Scientist: How does a small helical binder grip a surface where greasy side chains lie right beside positively charged arginines? That is the problem posed by this site on a bacterial MerR family DNA-binding transcriptional regulator.

The target sequence: MSTSYSISTLAEEFDVTPRTLRFYEAQGILSPRREGTRRLFSQRDRVRLRLVVRGKRLGFSLAELKNIIDMYDSEVGEAGQLQYLLQRIHEQCAALEQKRQDINETLEELHMTAARCIEGLAEKYGHRSGESSQTDVAAAMEKPLNGVKSSYSEERRNA

The starting binder: MSEEEIISKIEKLIAKIKELFEKEDEEGGDHDDDIDEKILDLLDDAFDLAEELKAEAEASGSDGSSIISSFGSMLFPLFLRYARRLFRR

Computed backbone of the complex, before any changes:
């Protein structure tokens, strides 16, 4: 109950470095108290550290393990659990909204590219009223978006 | 030890951990230090076996990733339930 652990004691017990323990503190997984110049880790901290060490050995990421810990931390009661869940829902909604916006932007780019392809095919097979139309088409084709082309590579015919 | 033997042992440990939690719940919800220590020991044993299963799967080239993920999904809630009981005060 009043048992506390030094950073060196925990590091030795779990075969991790003190730097790792400080990192877990910065991530909010461990919450040692400060008494003077020393960090005092509680039994709660020791139990959480054990979970994280074991979970990482099984291949779970630190982020996954922190989320699991935060979900089951009932010390803040039902309101805290609901608030945590609500925050996770909001995070997922924001990520999905960003993906939706990225999809819309990609669709716009594809529509513009298709229009340019149609104009190019007309120029290749038609050559009917090329001066003014070719000038407008050439101007549109001369405005390449430098960074956008690197974000999609469609021609993998040689793979 | 074979992967099937390891899996069977993990399942038995999980069942025993659940039984010990039920025993504590019947005693009015207060934790018993001796039972809590036994739960932690069994959780450690189950994690040790899961780590061994992962190592055996990797060494033999078999794909154990889904079964190991299943055990992690079962063990983490049990471990956090243990942690929650310790911090109820």
């Amino acid at each position: 109950m009043s048992t506390s652990y030094s950073i060196s004691t925990l590091a030795e017990e779990f075969d991790v470095t003190p730097r790792t323990l400080r990192f877990y503190e910065a991530q909010g997984i461990l919450s040692p108290r400060r008494e003077g110049t020393r960090r005092l880790f509680s039994q709660r901290d020791r139990v959480r550290l054990r979970l994280v060490v074991r979970g990482k050995r099984l291949g779970f990421s630190l982020a996954e393990l922190k989320n699991i810990i935060d979900m089951y931390d009932s010390e803040v009661g039902e309101a805290g659990q609901l608030q945590y869940l609500l925050q996770r829902i909001h995070e997922q909604c924001a990520a999905l909204e960003q993906k939706r916006q990225d999809i819309n932007e990609t669709l716009e780019e594809l529509h513009m590219t298709a229009a340019r392809c149609i104009e190019g095919l007309a120029e290749k097979y038609g050559h009917r009223s090329g001066e003014s139309s070719q000038t407008d088409v050439a101007a549109a084709m001369e405005k390449p978006l430098n960074g956008v082309k690197s974000s999609y590579s469609e021609e993998r015919r040689n793979a | 030890m074979s992967e099937e033997e390891i899996i069977s042992k993990i399942e038995k440990l999980i069942a025993k951990i659940k039984e010990l939690f039920e025993k504590e719940d019947e005693e009015g919800g207060d934790h018993d230090d001796d039972i809590d220590e036994k739960i932690l020991d069994l959780l450690d044993d189950a994690f040790d076996l899961a780590e061994e299963l992962k190592a055996e799967a990797e060494a033999s080239g078999s794909d154990g990733s889904s079964i190991i993920s299943s055990f992690g999904s079962m063990l983490f809630p049990l471990f956090l339930r243990y942690a929650r009981r310790l911090f109820r005060r």

Colleague: Every structure and outcome here is a model's prediction of the interface, with nothing measured in a lab. The binder starts with helix 2 against the target's Arg50, Arg54, Arg57 and Leu58, and helix 3 across a mostly hydrophobic stretch that includes the target's Val47, Leu51 and Tyr72.

Scientist: What does E51D do, in helix 2?

Colleague: It is predicted to be deleterious. Binder Glu51 forms salt bridges with target Arg54 and Arg57, but with Asp the model cannot place the binder reliably. Asp keeps the charge and is one carbon shorter, so reach may matter.

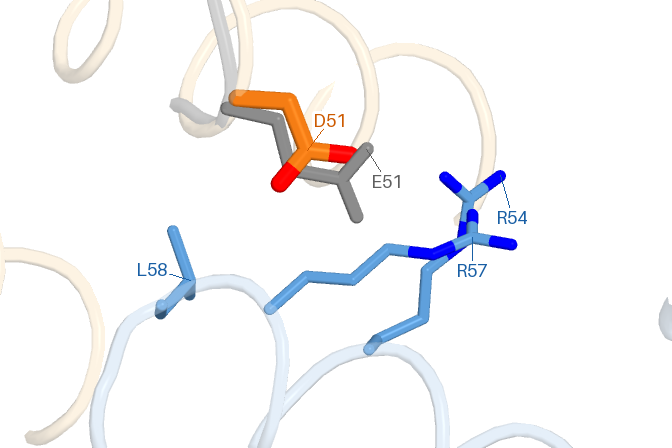
E51D overlaid on the earlier pose near Arg54 and Arg57, with the old side chain gray, the new one orange and target residues blue. The close-ups each come from a single predicted structure, whose polar contacts are dashed; the description keeps to bonds found in a majority of the models.

Scientist: And F47S in helix 2 with F87Y in helix 3?

Colleague: The pair is computed to be strongly unfavorable. Binder Phe47 lies against target Arg54 and Leu58, and Phe87 against target Gln43 and Arg44. Ser removes a ring and Tyr adds a hydroxyl. No dependable pose emerges, and either swap could be responsible.

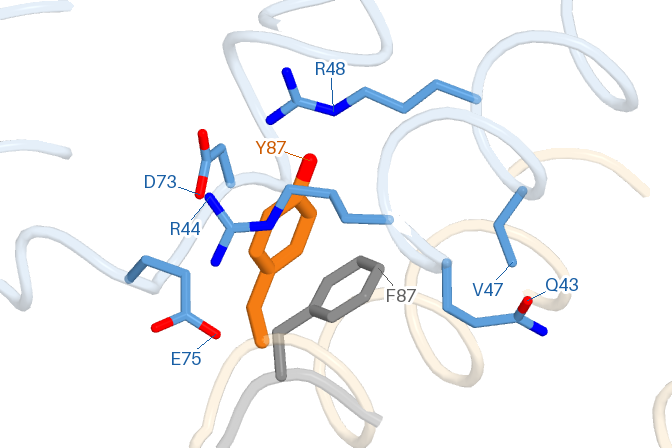
F87Y overlaid on the earlier pose near target Gln43 and Arg44.

Scientist: What about F87M alone?

Colleague: That is predicted to be beneficial, and it becomes the current lead. Met keeps the contacts with target Gln43 and Arg44, while binder Ala83 now meets target Val47. A flexible chain may let the helix settle better than a rigid ring does.

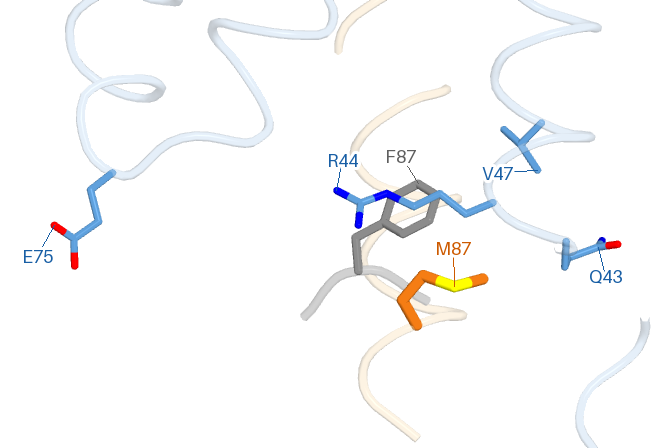
F87M with target Gln43, Arg44 and Val47.

Scientist: How do S66A, F79L and L86V fare, all in helix 3?

Colleague: They are superior by the score, so all three carry forward. Leu79 covers target Val47, Arg50 and Leu51 as Phe did, suggesting that a ring is dispensable there. Val86 rests on target Gln43, which Leu only grazed, and binder position 66 stays peripheral. The credit cannot be divided.

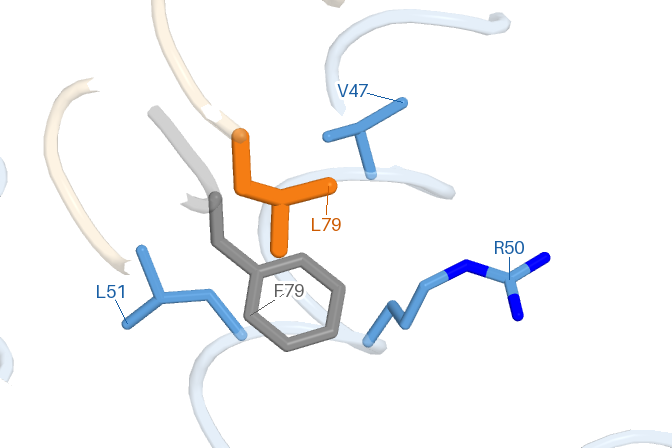
F79L with target Val47, Arg50 and Leu51.

Scientist: Does E51D behave differently on this lead?

Colleague: It is again inferior by the score. Asp holds both salt bridges but loses Glu's packing against target Arg57 and Leu58. The binder shifts, and its Ala50 and Lys54 leave that leucine too. Glu's extra carbon seems to supply packing that charge cannot replace.

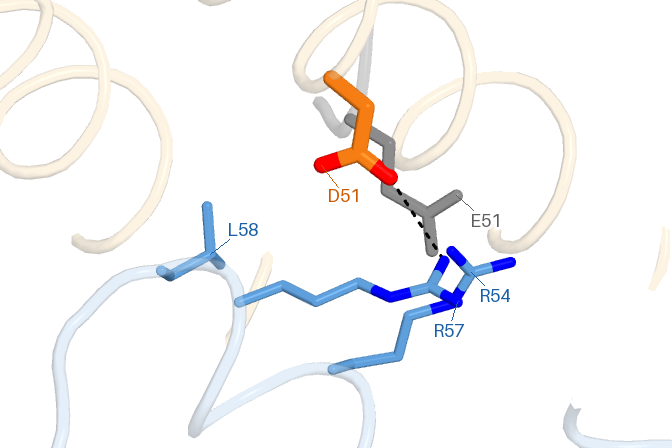
E51D with target Arg54, Arg57 and Leu58.

Scientist: What comes of L80E, in helix 3?

Colleague: It is predicted to destabilize the complex severely. Binder Leu80 nestles against target Leu51 and Tyr72, whereas the Glu variant has no trustworthy placement. Burying a carboxylate there would probably cost its hydration and return little.

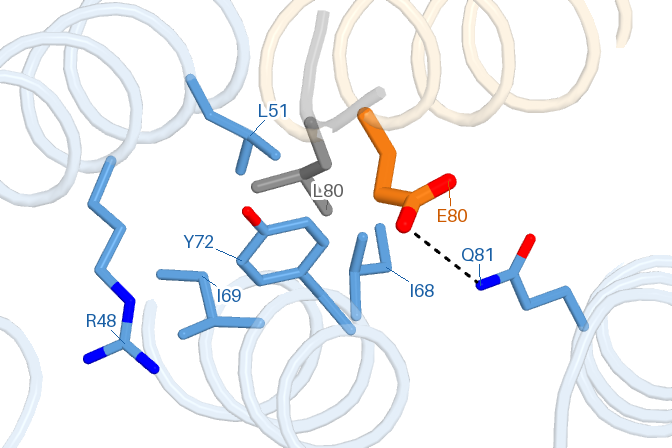
L80E overlaid near target Leu51, Ile68, Ile69 and Tyr72.

Scientist: And K54R, in helix 2?

Colleague: The prediction is neutral, so Lys stays. The new Arg trades packing on target Leu58 for a hydrogen bond to the backbone of target Arg57. Binder Phe76 also loses some partners and gains another, and the changes may simply cancel.

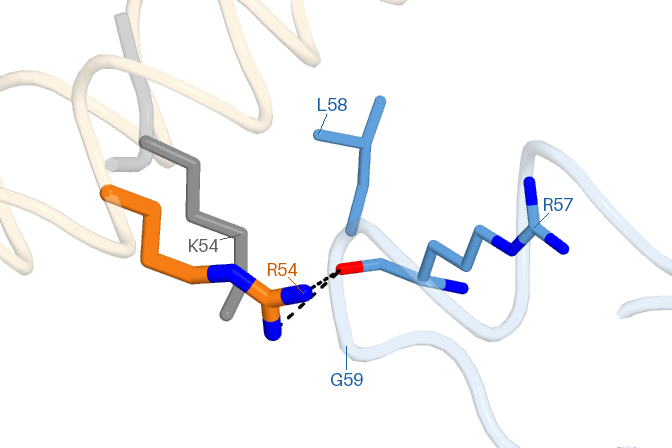
K54R with target Arg57, Leu58 and Gly59.

Scientist: Does I68L, in helix 3, make a difference?

Colleague: It is computed to be unfavorable. Binder Ile68 touches target Leu58, and Leu extends to target Gly59 and Phe60 as well. However, binder Ala50 loses target Leu58 and binder Leu79 loses target Val47. The different branching may improve local coverage at the expense of the overall fit.

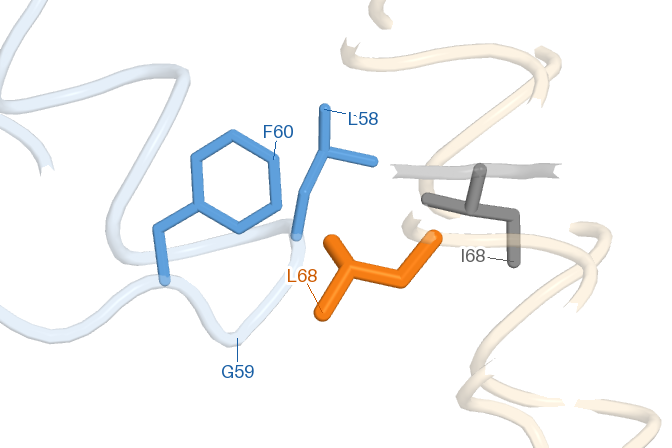
I68L with target Leu58, Gly59 and Phe60.

Scientist: This round combines Y82R, R84F and M87F in helix 3.

Colleague: Together they are far inferior by the score. Arg82 gives up Tyr's contact with target Val47. Phe84 still lies on target Tyr72 but cannot make Arg's hydrogen bond to its backbone. Phe87 exchanges target Arg44 for Val47. The binder also moves, so no single cause stands out.

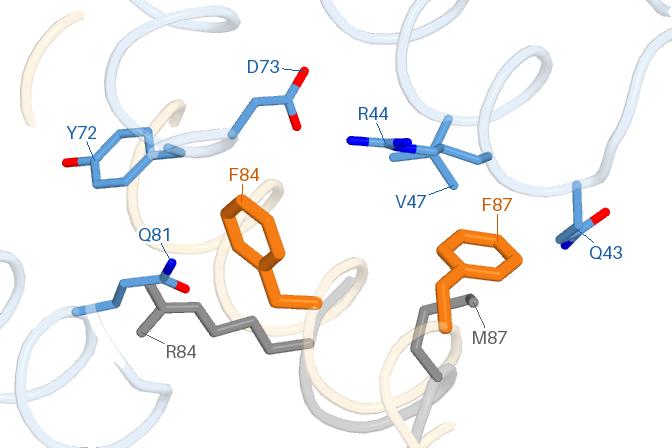
R84F and M87F near target Gln43, Val47 and Tyr72, with the old binder overlaid on the new pose.

Scientist: What about D63S in the loop, with V86T in helix 3?

Colleague: They are predicted to be neutral and are not kept. Ser63 drops Asp's salt bridge to target Lys99, and Thr86 drops Val's contact with target Gln43. Both interactions look expendable, perhaps because they lie at the rim.

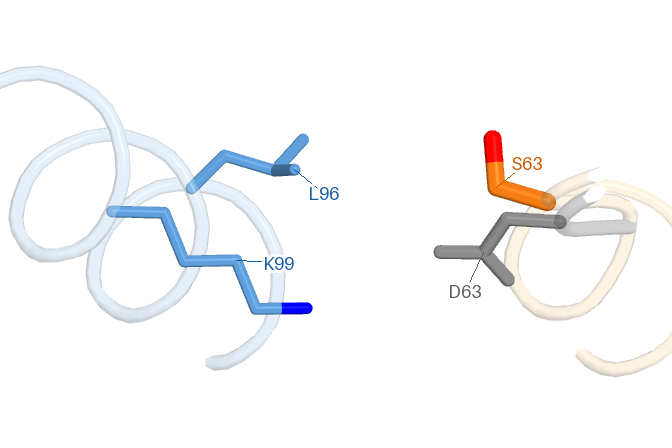
D63S with target Leu96 and Lys99.

Scientist: And D44G with E51D, both in helix 2?

Colleague: That is predicted to be highly deleterious, leaving the binder's position uncertain. Gly removes the carboxylate that pairs with target Arg50 and Arg54, and may loosen the helix. Asp51 already scores poorly alone, but the larger drop here hints that binder Asp44 matters too.

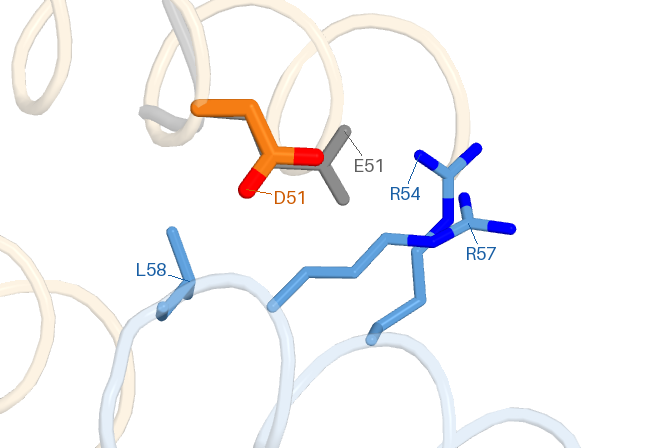
E51D overlaid on the earlier pose near target Arg54, Arg57 and Leu58.

Scientist: How do S69A and A83G turn out, in helix 3?

Colleague: They are predicted to stabilize the complex greatly, and this becomes the current lead. Binder position 69 only brushes target Phe60 before and after, and Gly83 touches target Val47 less than Ala did. The contacts do not explain the gain. Ala69 might favor the helix, or Gly83 allow a closer approach, but neither is tested alone.

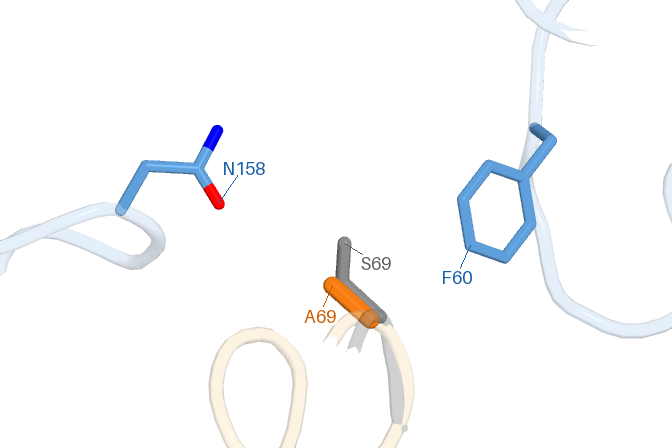
S69A near target Phe60, with the old binder overlaid on the new pose.

Scientist: What of L40F in helix 2, with S73L and Y82A in helix 3?

Colleague: The set is computed to be neutral, and the lead stands. Phe40 adds target Val47 to Leu's contact with target Arg50, while Ala82 lets go of that valine. Leu73 reaches target Arg88, Ile89 and Gln92, where Ser had no stable partner. But the binder shifts, losing packing on target Leu58 and the bridge from its Glu51 to target Arg54, which may offset the gains.

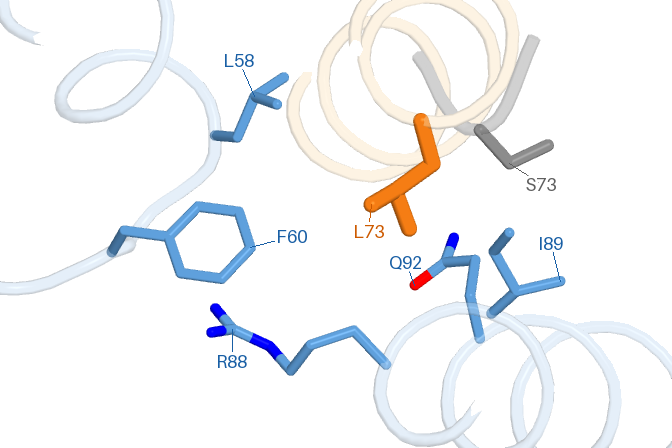
S73L near target Arg88, Ile89 and Gln92, with the old binder overlaid on the new pose.

Scientist: And F71L, in helix 3?

Colleague: It makes no real difference by the score, so Phe remains. Neither side chain consistently meets the target, which probably explains the tolerance.

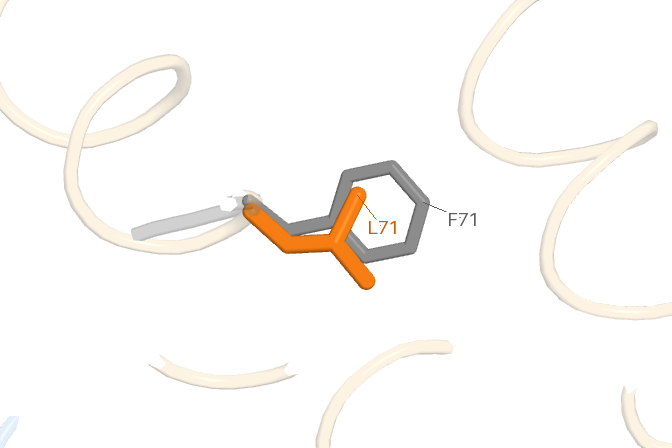
F71L, with the old binder overlaid on the new pose and no target residue close enough to draw.

Scientist: What happens with L40A, in helix 2?

Colleague: It is computed to be very unfavorable. Binder Leu40 leans on target Arg50, which Ala scarcely reaches. The pose changes, and binder Ala50 and Glu51 slip off target Leu58. A bulky side chain here seems to brace the whole helix, consistent with Phe being tolerated in the previous combination.

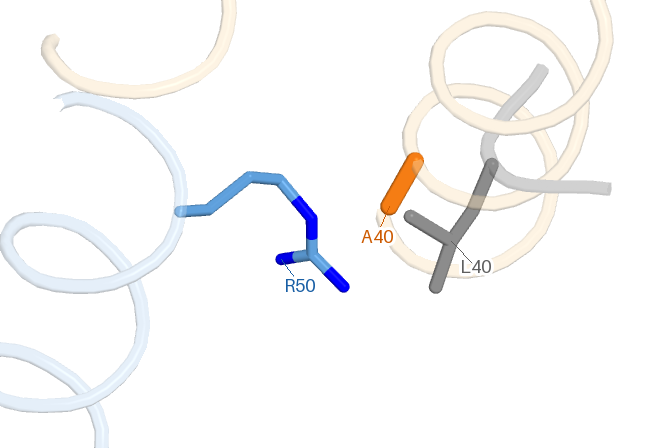
L40A with target Arg50.

Scientist: How about K18E in helix 1, with Y82A and R84W in helix 3?

Colleague: The trio is predicted to be deleterious. Binder position 18 stays clear of the target, and Ala82 again loses target Val47. Trp84 replaces Arg's hydrogen bond to the backbone of target Tyr72 with broad packing around it and a hydrogen bond to target Gln81. Meanwhile the binder shifts, and its Phe47 and Ala50 leave target Leu58.

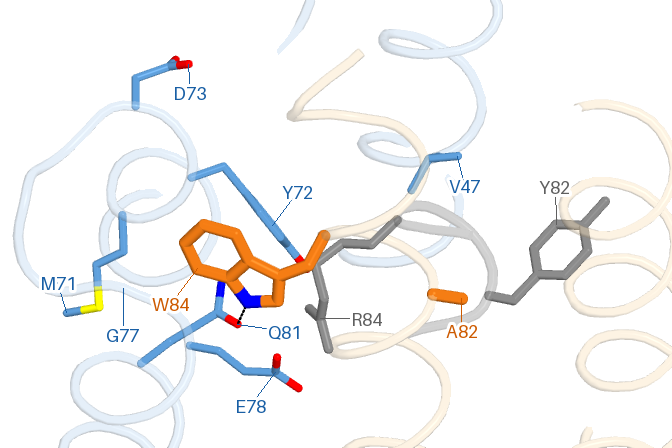
R84W and Y82A with target Val47, Tyr72 and Gln81.

Scientist: And R84W with P77A, also in helix 3?

Colleague: That pair is predicted to destabilize the complex sharply. Trp84 makes similar contacts, Ala77 loses Pro's packing on target Tyr72, and binder Ala50, Lys54 and Ile68 all part from target Leu58. Trp may draw the binder away from that leucine, though it never appears as a lone swap.

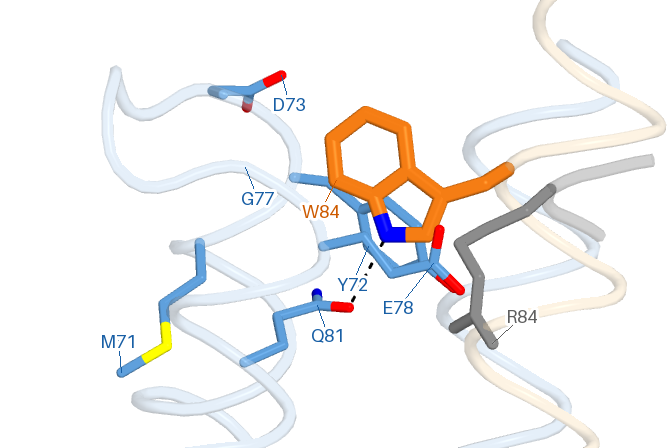
R84W with target Tyr72, Glu78 and Gln81.

Scientist: What about the loop swap D63N, with F76W and M87L in helix 3?

Colleague: They are much inferior by the score, with no reliable pose. Binder Asp63 has no steady partner in this lead, and Met87 lies on target Gln43 and Arg44. Binder Phe76 fits among target Leu51, Gly55, Phe60, Leu65 and Ile68. Trp may overfill that pocket, although the other swaps could contribute.

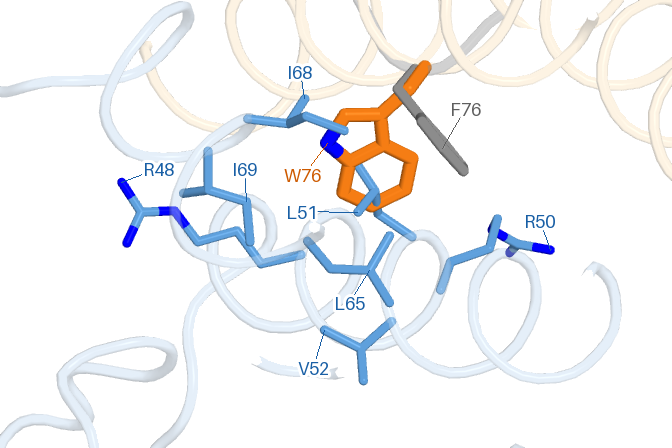
F76W overlaid on the earlier pose near target Leu51, Leu65 and Ile68.

Scientist: Which design comes out best overall?

Colleague: The one carrying S66A, S69A, F79L, A83G, L86V and F87M. It is far superior to the start by the score, and its interface is predicted with confidence.

Its sequence: MSEEEIISKIEKLIAKIKELFEKEDEEGGDHDDDIDEKILDLLDDAFDLAEELKAEAEASGSDGSAIIASFGSMLFPLLLRYGRRVMRR

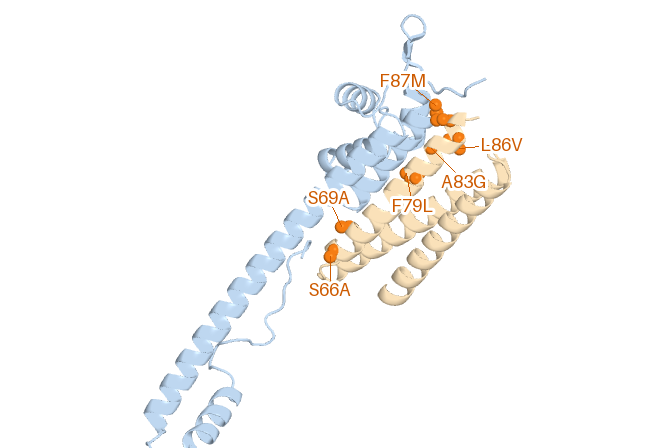
The final complex, with the target pale blue, the binder pale orange and the side chains that differ from the start as orange spheres.

Scientist: So what does this target want from a binder?

Colleague: The predictions favor a hydrophobic core with acids alongside. On binder helix 3, Phe76 fills the pocket, Leu79 and Leu80 cover target Leu51, and Pro77 and Arg84 engage target Tyr72. Flexible Met suits position 87, and small residues at 69 and 83 work well together.

On helix 2, Asp44, Asp48 and the longer Glu51 pair with the target's arginines, while a bulky residue at 40 leans on target Arg50. Binder Phe47, Ala50, Lys54 and Ile68 surround target Leu58.

The predictions argue against a charge at binder position 80, shorter side chains at 40 or 51 and, less certainly, large rings at 84 or Trp at 76. New contacts at the rim bring no predicted gain in these rounds when they come with a looser hold on target Leu58.